The starting design was a 94-residue minibinder that laid a face of β-strands and their neighbouring loops against a mostly helical patch of its target, D-ribose pyranase from Eubacteriales.

Target sequence: MTKSGILNPDLCSAIAEIGHTEYFVIADPGLPLPNDVKVIDLTLVRGIPSFLDTLKAVTNELVVESYVLADEMKTVSPQLHDQTCDTLKGLPRRYVPHEELKKLLKDAKAIVRTGETTSFANIILVCGVNF

Starting binder: GKIYDFTLKLKAKNGKEYTDKVKFKENEPKEKDYDGKISARAMLKIENGKKKLALAIYDKDDNLLSSAEDISDVDAKPVLKLNGKKFTAEISQN

Predicted structure:
Amino acid sequence: MTKSGILNPDLCSAIAEIGHTEYFVIADPGLPLPNDVKVIDLTLVRGIPSFLDTLKAVTNELVVESYVLADEMKTVSPQLHDQTCDTLKGLPRRYVPHEELKKLLKDAKAIVRTGETTSFANIILVCGVNF
Amino acid sequence: GKIYDFTLKLKAKNGKEYTDKVKFKENEPKEKDYDGKISARAMLKIENGKKKLALAIYDKDDNLLSSAEDISDVDAKPVLKLNGKKFTAEISQN
């Protein structure tokens, strides 16, 4: 077992299977999830795993070319927004209304559900290529 | 839906003052830009008989400078004050 890396086998498998331009989503517990998308539910208790810990773990293994956030995150959860952008420094991002973000979930290859209690703690990772 | 009428005031360290009318629909973020240097974002949510009013201030490079939240009764006219190093801001329901 390494000092780092993802131990959850379903999460490892989902990351290994993701292709260029496919969507990998990290979501808070309150996000309504579509019926026919793969969900990796990591919730344990409130706050665990956190959105940021999950984001860091996933992006350490996944090549990301861009990301999408709810526009509401900038206003209602500005500290988490700031930390998210710092974690993904250098990558382009776009903002959509939360209602539109929910509609994009049907196109996701996989969704990871966290225990994050902060509002609007949802991100669509648009996957790049690793050459 | 219902429109809520607010006033946003911002006073910069250099003494410049701004006053803007802000009209919210619930859950609709509003943004005001000040000289391309500061943007103020605000949102109102009605939840469980409460008004939740959020205010976040960013610089021109989208770095968070300051933020605050107010929770008040639905019948109240909230006032939210925010003190930053280089400005003060206040948003209040008219």

All structures and binding outcomes here were computed, and none was checked by experiment.

On binder strand 4, R41 reached target D71, K74 and T75, while M43 lay against T75 and V76. On strand 5, A54 met target T75, A56 met P78, and Y58 sat against K74 and H81. S67 on strand 6 touched target P78 and Q79. From the binder's loops, P29 rested on target E72, D62 paired with K74 and R93, and L64 lay across P78, Q79 and D82. Each variant was made from the best design so far, called the incumbent, and compared with it.

## Variant 1: Y58→Q

The strand 5 swap Y58→Q was predicted to bind far worse. The tyrosine had pressed against target K74 and H81, hydrogen-bonding to the K74 backbone and to H81. With glutamine, the binder had no reliable placement. Glutamine can also form hydrogen bonds, but probably lacked the ring's reach and flat surface.

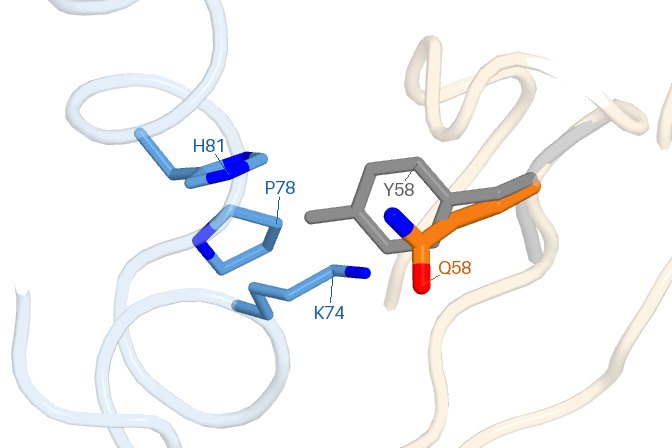
Y58→Q is overlaid on the earlier design's pose, with the old side chain gray, the new one orange, and target K74, P78 and H81 blue. Throughout, dashed lines are the polar contacts of just the one model drawn; some don't hold up in repeat predictions, and the text doesn't count them.

## Variant 2: R41→Q

With R41→Q on strand 4, the design was predicted to bind more weakly. Arginine had formed a salt bridge with target D71 and hydrogen bonds to the D71 backbone and T75, although it lay close to the like-charged K74. The glutamine variant could not be positioned with confidence, leaving it unclear which of arginine's features was missed.

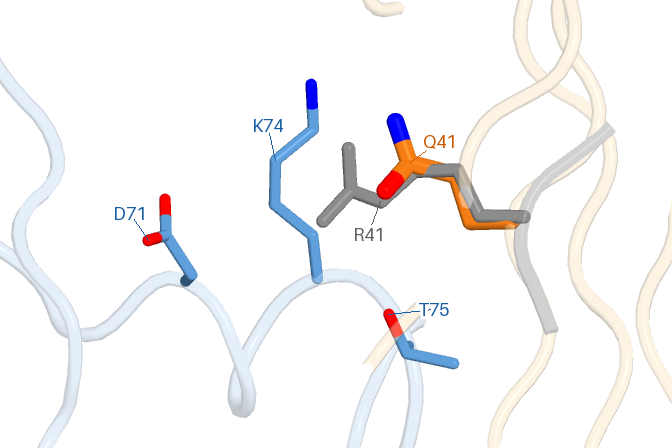
R41→Q is shown beside target D71, K74 and T75.

## Variant 3: K45→W

K45→W, also on strand 4, was predicted to be advantageous, and this variant became the incumbent. Lysine had made no lasting contact, whereas tryptophan settled against target V76. Its broad ring plausibly helped by covering the nonpolar valine.

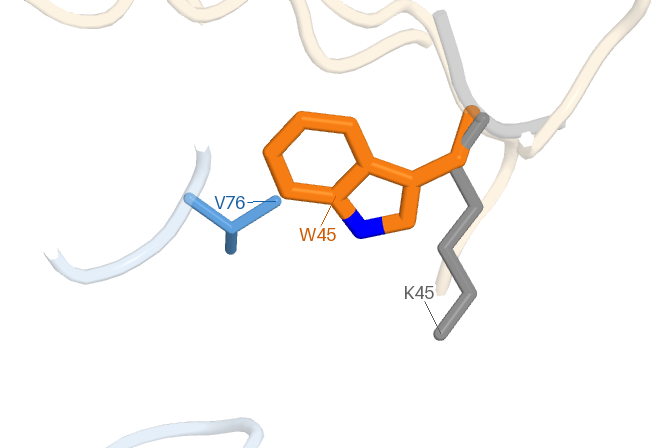
K45→W is shown with target V76.

## Variant 4: A56→Y and L64→T

Pairing A56→Y on strand 5 with the loop swap L64→T was predicted to be severely damaging. Both original residues had touched target P78, and the leucine also reached Q79 and D82. No dependable complex emerged. Tyrosine may have crowded the proline while threonine gave up packing, but this variant alone could not separate the effects.

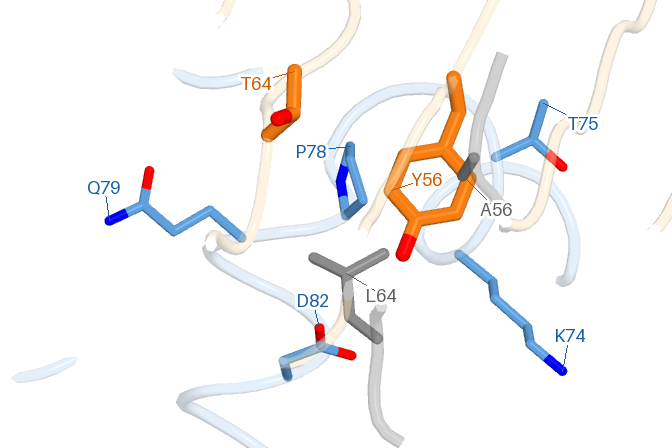
A56→Y and L64→T appear with target K74, T75, P78, Q79 and D82.

## Variant 5: R41→H

The R41→H variant was predicted to bind more tightly, so H41 joined W45 in the incumbent. Histidine stayed against target K74 and T75 but gave up arginine's salt bridge and hydrogen bonds, while binder P29 gained contact with target D71.

A mostly neutral ring may have eased repulsion from K74. Glutamine had also removed the charge and fared worse, however, so the fit of the compact ring probably mattered too.

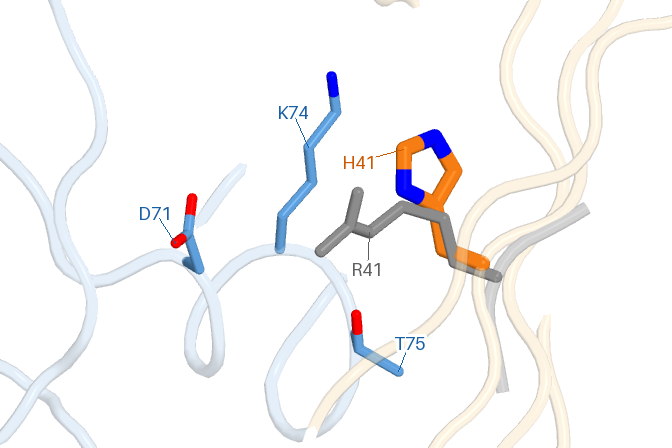
R41→H is drawn next to target D71, K74 and T75.

## Variant 6: S67→L

Much weaker binding was predicted for S67→L on strand 6. In the incumbent, serine sat against target P78, and with leucine the binder found no convincing position. The larger, branched side chain may have had too little room beside the proline.

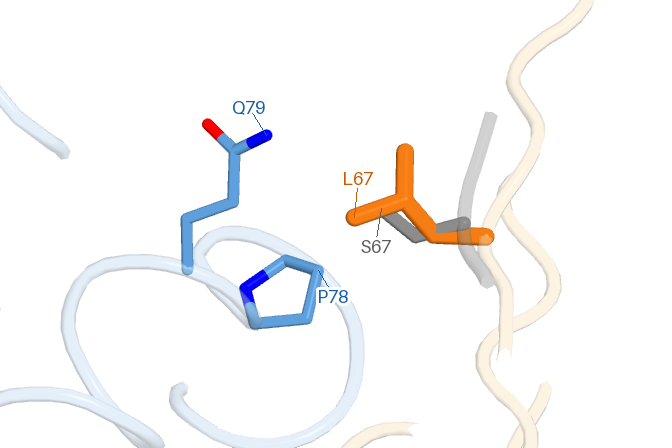
S67→L is shown near target P78 and Q79.

## Variant 7: H41→W and L64→Q

Together, H41→W and L64→Q were predicted to bind far worse. Histidine had fitted against target K74 and T75. Leucine had covered P78, Q79 and D82, with its backbone now hydrogen-bonded to D82. The variant's placement was uncertain, and either excess bulk at binder position 41 or added polarity at 64 could have been responsible.

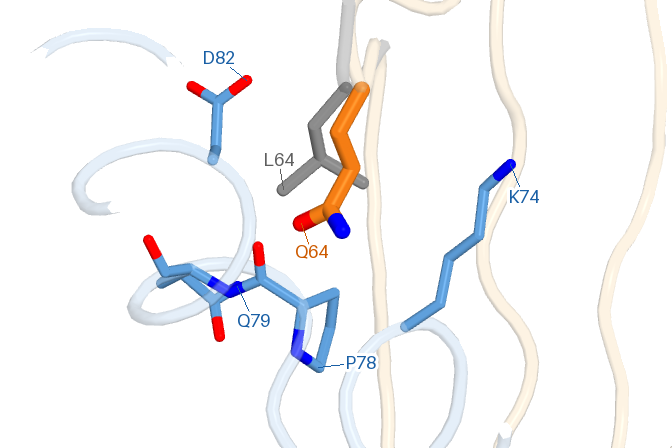
L64→Q is overlaid on the earlier pose, with target K74, P78, Q79 and D82.

## Variant 8: H41→Y and A54→L

Combining H41→Y with A54→L on strand 5 was predicted to be highly damaging. Both original side chains had leaned on target T75, so enlarging them together may have overfilled the space around it. There was no trustworthy model of the complex to confirm this, and neither swap was tested alone.

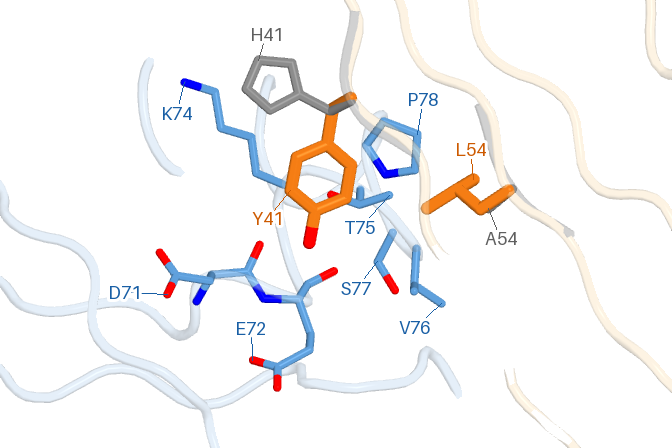
H41→Y and A54→L are overlaid on the earlier pose, among target residues including D71, K74, T75 and V76.

## Variant 9: A56→W and L64→M

The variant carrying A56→W and L64→M was predicted to bind much more weakly. Alanine and leucine had shared target P78, and their replacements yielded no well-defined arrangement. Methionine is a fairly conservative substitute for leucine, which made the bulky tryptophan the likelier cause, though an unproven one.

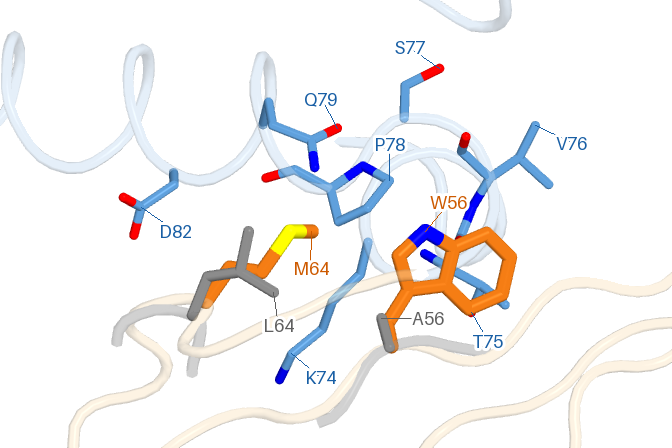
A56→W and L64→M are superimposed on the earlier pose, with target residues including T75, P78, Q79 and D82.

## Variant 10: Y58→W

For Y58→W, the prediction was far worse binding. Tyrosine had combined packing and hydrogen bonding at target K74 and H81, whereas the tryptophan variant could not be placed reliably. Since neither polar glutamine nor a larger aromatic could stand in, the site appeared to need tyrosine's particular shape and hydroxyl.

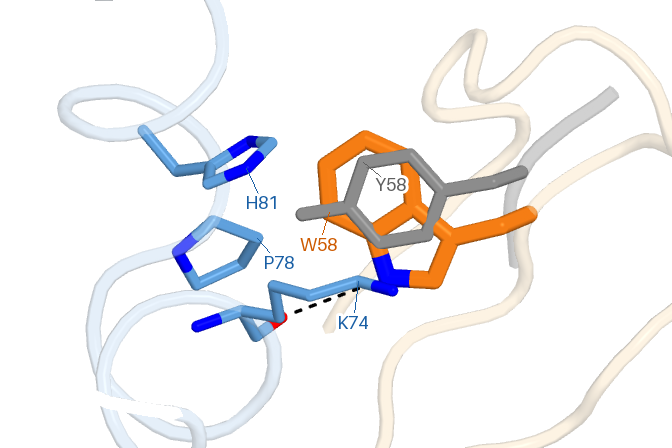
Y58→W is shown with target K74, P78 and H81.

## Variant 11: L64→T

On its own, L64→T was predicted to be strongly damaging. Threonine kept the contact with target P78 and the backbone hydrogen bond to D82, and added hydrogen bonds to D82 and the P78 backbone. However, leucine's packing against Q79 and D82 disappeared, and binder Y58 lost its hydrogen bond to target H81.

The new polar bonds apparently did not repay those losses, perhaps because such groups must shed water to pair. This swap could also have accounted for variant 4 without any harm from A56→Y.

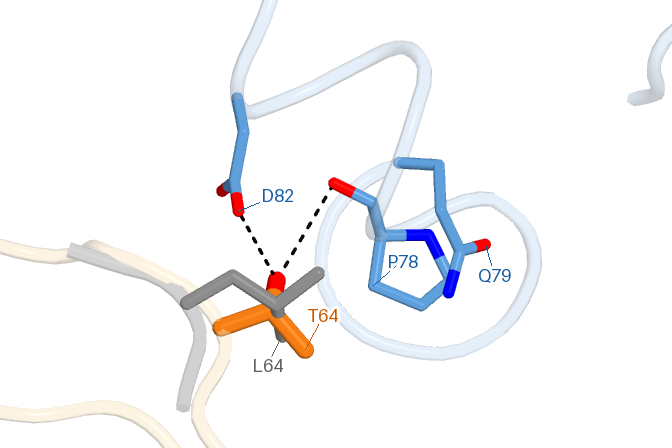
L64→T is drawn against target P78, Q79 and D82.

## Variant 12: W45→Y

After W45→Y, the design was predicted to bind worse. Both rings touched target V76, so the contacts alone did not explain the difference. Tryptophan's larger nonpolar surface may have covered the valine more fully.

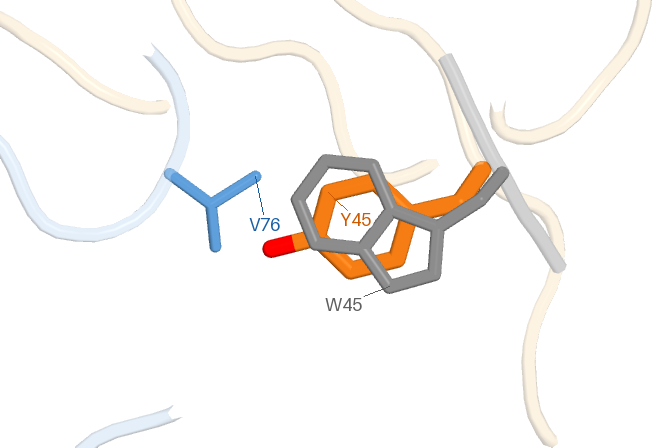
W45→Y appears beside target V76.

## Variant 13: D62→G

The loop swap D62→G was predicted to be damaging. Aspartate had formed salt bridges with target K74 and R93, while glycine only grazed D82 and R93. Lost charge pairing was the simplest explanation, although glycine may also have loosened the loop.

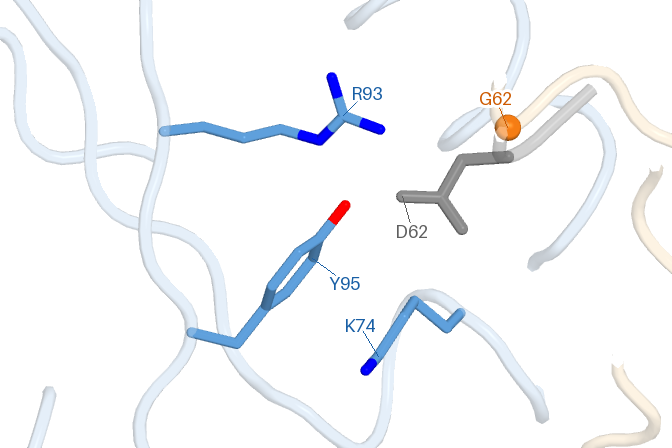
D62→G is shown with target K74, R93 and Y95.

## Variant 14: L64→A

Weaker binding was predicted for L64→A. Alanine retained the contact with target P78 and the backbone hydrogen bond to D82, but no longer lay against Q79 and D82. Elsewhere, binder Y58 gained contact with target P78, and binder A54 lost T75. The penalty was milder than with threonine, possibly because Y58 kept its hydrogen bond to target H81.

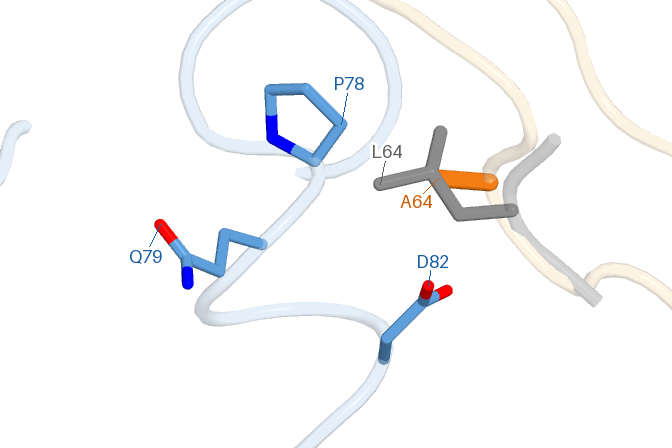
L64→A appears with target P78, Q79 and D82.

## Variant 15: F24→L and N63→H

With F24→L on strand 2 and N63→H in a loop, the design was predicted to bind better, and both swaps entered the incumbent. Binder position 24 had no consistent target contact before or after, and position 63 only brushed target D82 in either form. The contacts did not explain the gain, and neither swap could be credited separately.

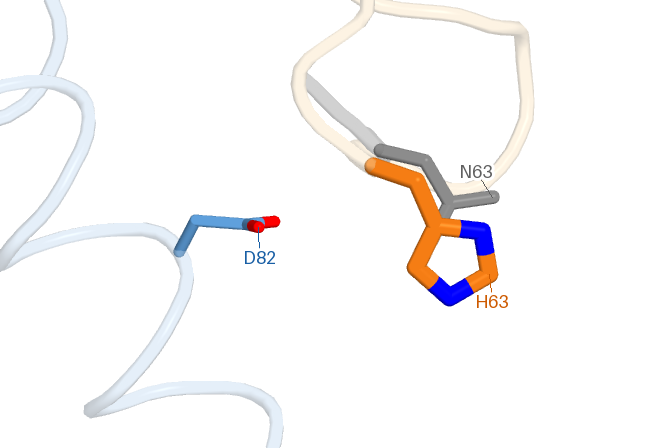
N63→H is shown near target D82.

## Variant 16: N27→Y and A56→Y

Adding the loop swap N27→Y together with A56→Y was predicted to make binding far weaker. Asparagine had only skimmed target E72, while alanine had rested against P78. The variant had no credible bound arrangement. Every variant with a large ring at binder position 56 fared badly, which suggested crowding, but each also carried another swap.

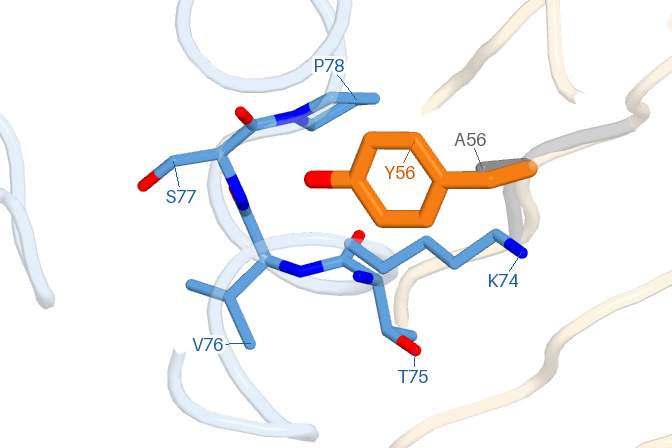
A56→Y is overlaid on the earlier pose, beside target K74, T75, V76, S77 and P78.

## The final design and the target's preferences

Variant 15 was the best design overall and was predicted to bind far better than the start. It carried F24→L, R41→H, K45→W and N63→H, and its interface was modelled with confidence.

Final binder: GKIYDFTLKLKAKNGKEYTDKVKLKENEPKEKDYDGKISAHAMLWIENGKKKLALAIYDKDDHLLSSAEDISDVDAKPVLKLNGKKFTAEISQN

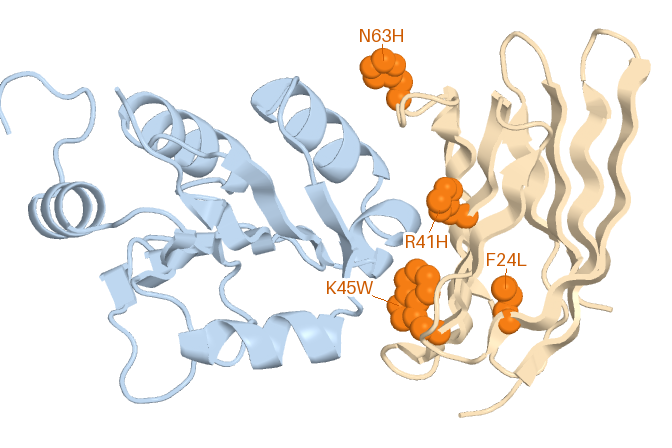
The whole final complex is shown with the target pale blue, the binder pale orange, and side chains that differ from the start as orange spheres.

The predictions favored a binder fitted closely to the target's helical surface from D71 to D82. Among binder positions, 58 called for tyrosine to pack and hydrogen-bond at target K74 and H81, and 64 called for leucine to span P78, Q79 and D82. An acidic residue at 62 suited target K74 and R93. Histidine did best at 41, against target K74 and T75, and tryptophan did best at 45, over V76. Binder L24 and H63 were favored as a pair, for no evident structural reason.

The predictions argued against replacing Y58, shortening L64 or making it polar, and removing the charge at 62. They also favored keeping binder positions 54, 56 and 67 small where they faced target T75 and P78, although only 67 was tested alone. Extra hydrogen bonds were no guarantee of tighter predicted binding, especially when they came at the expense of packing.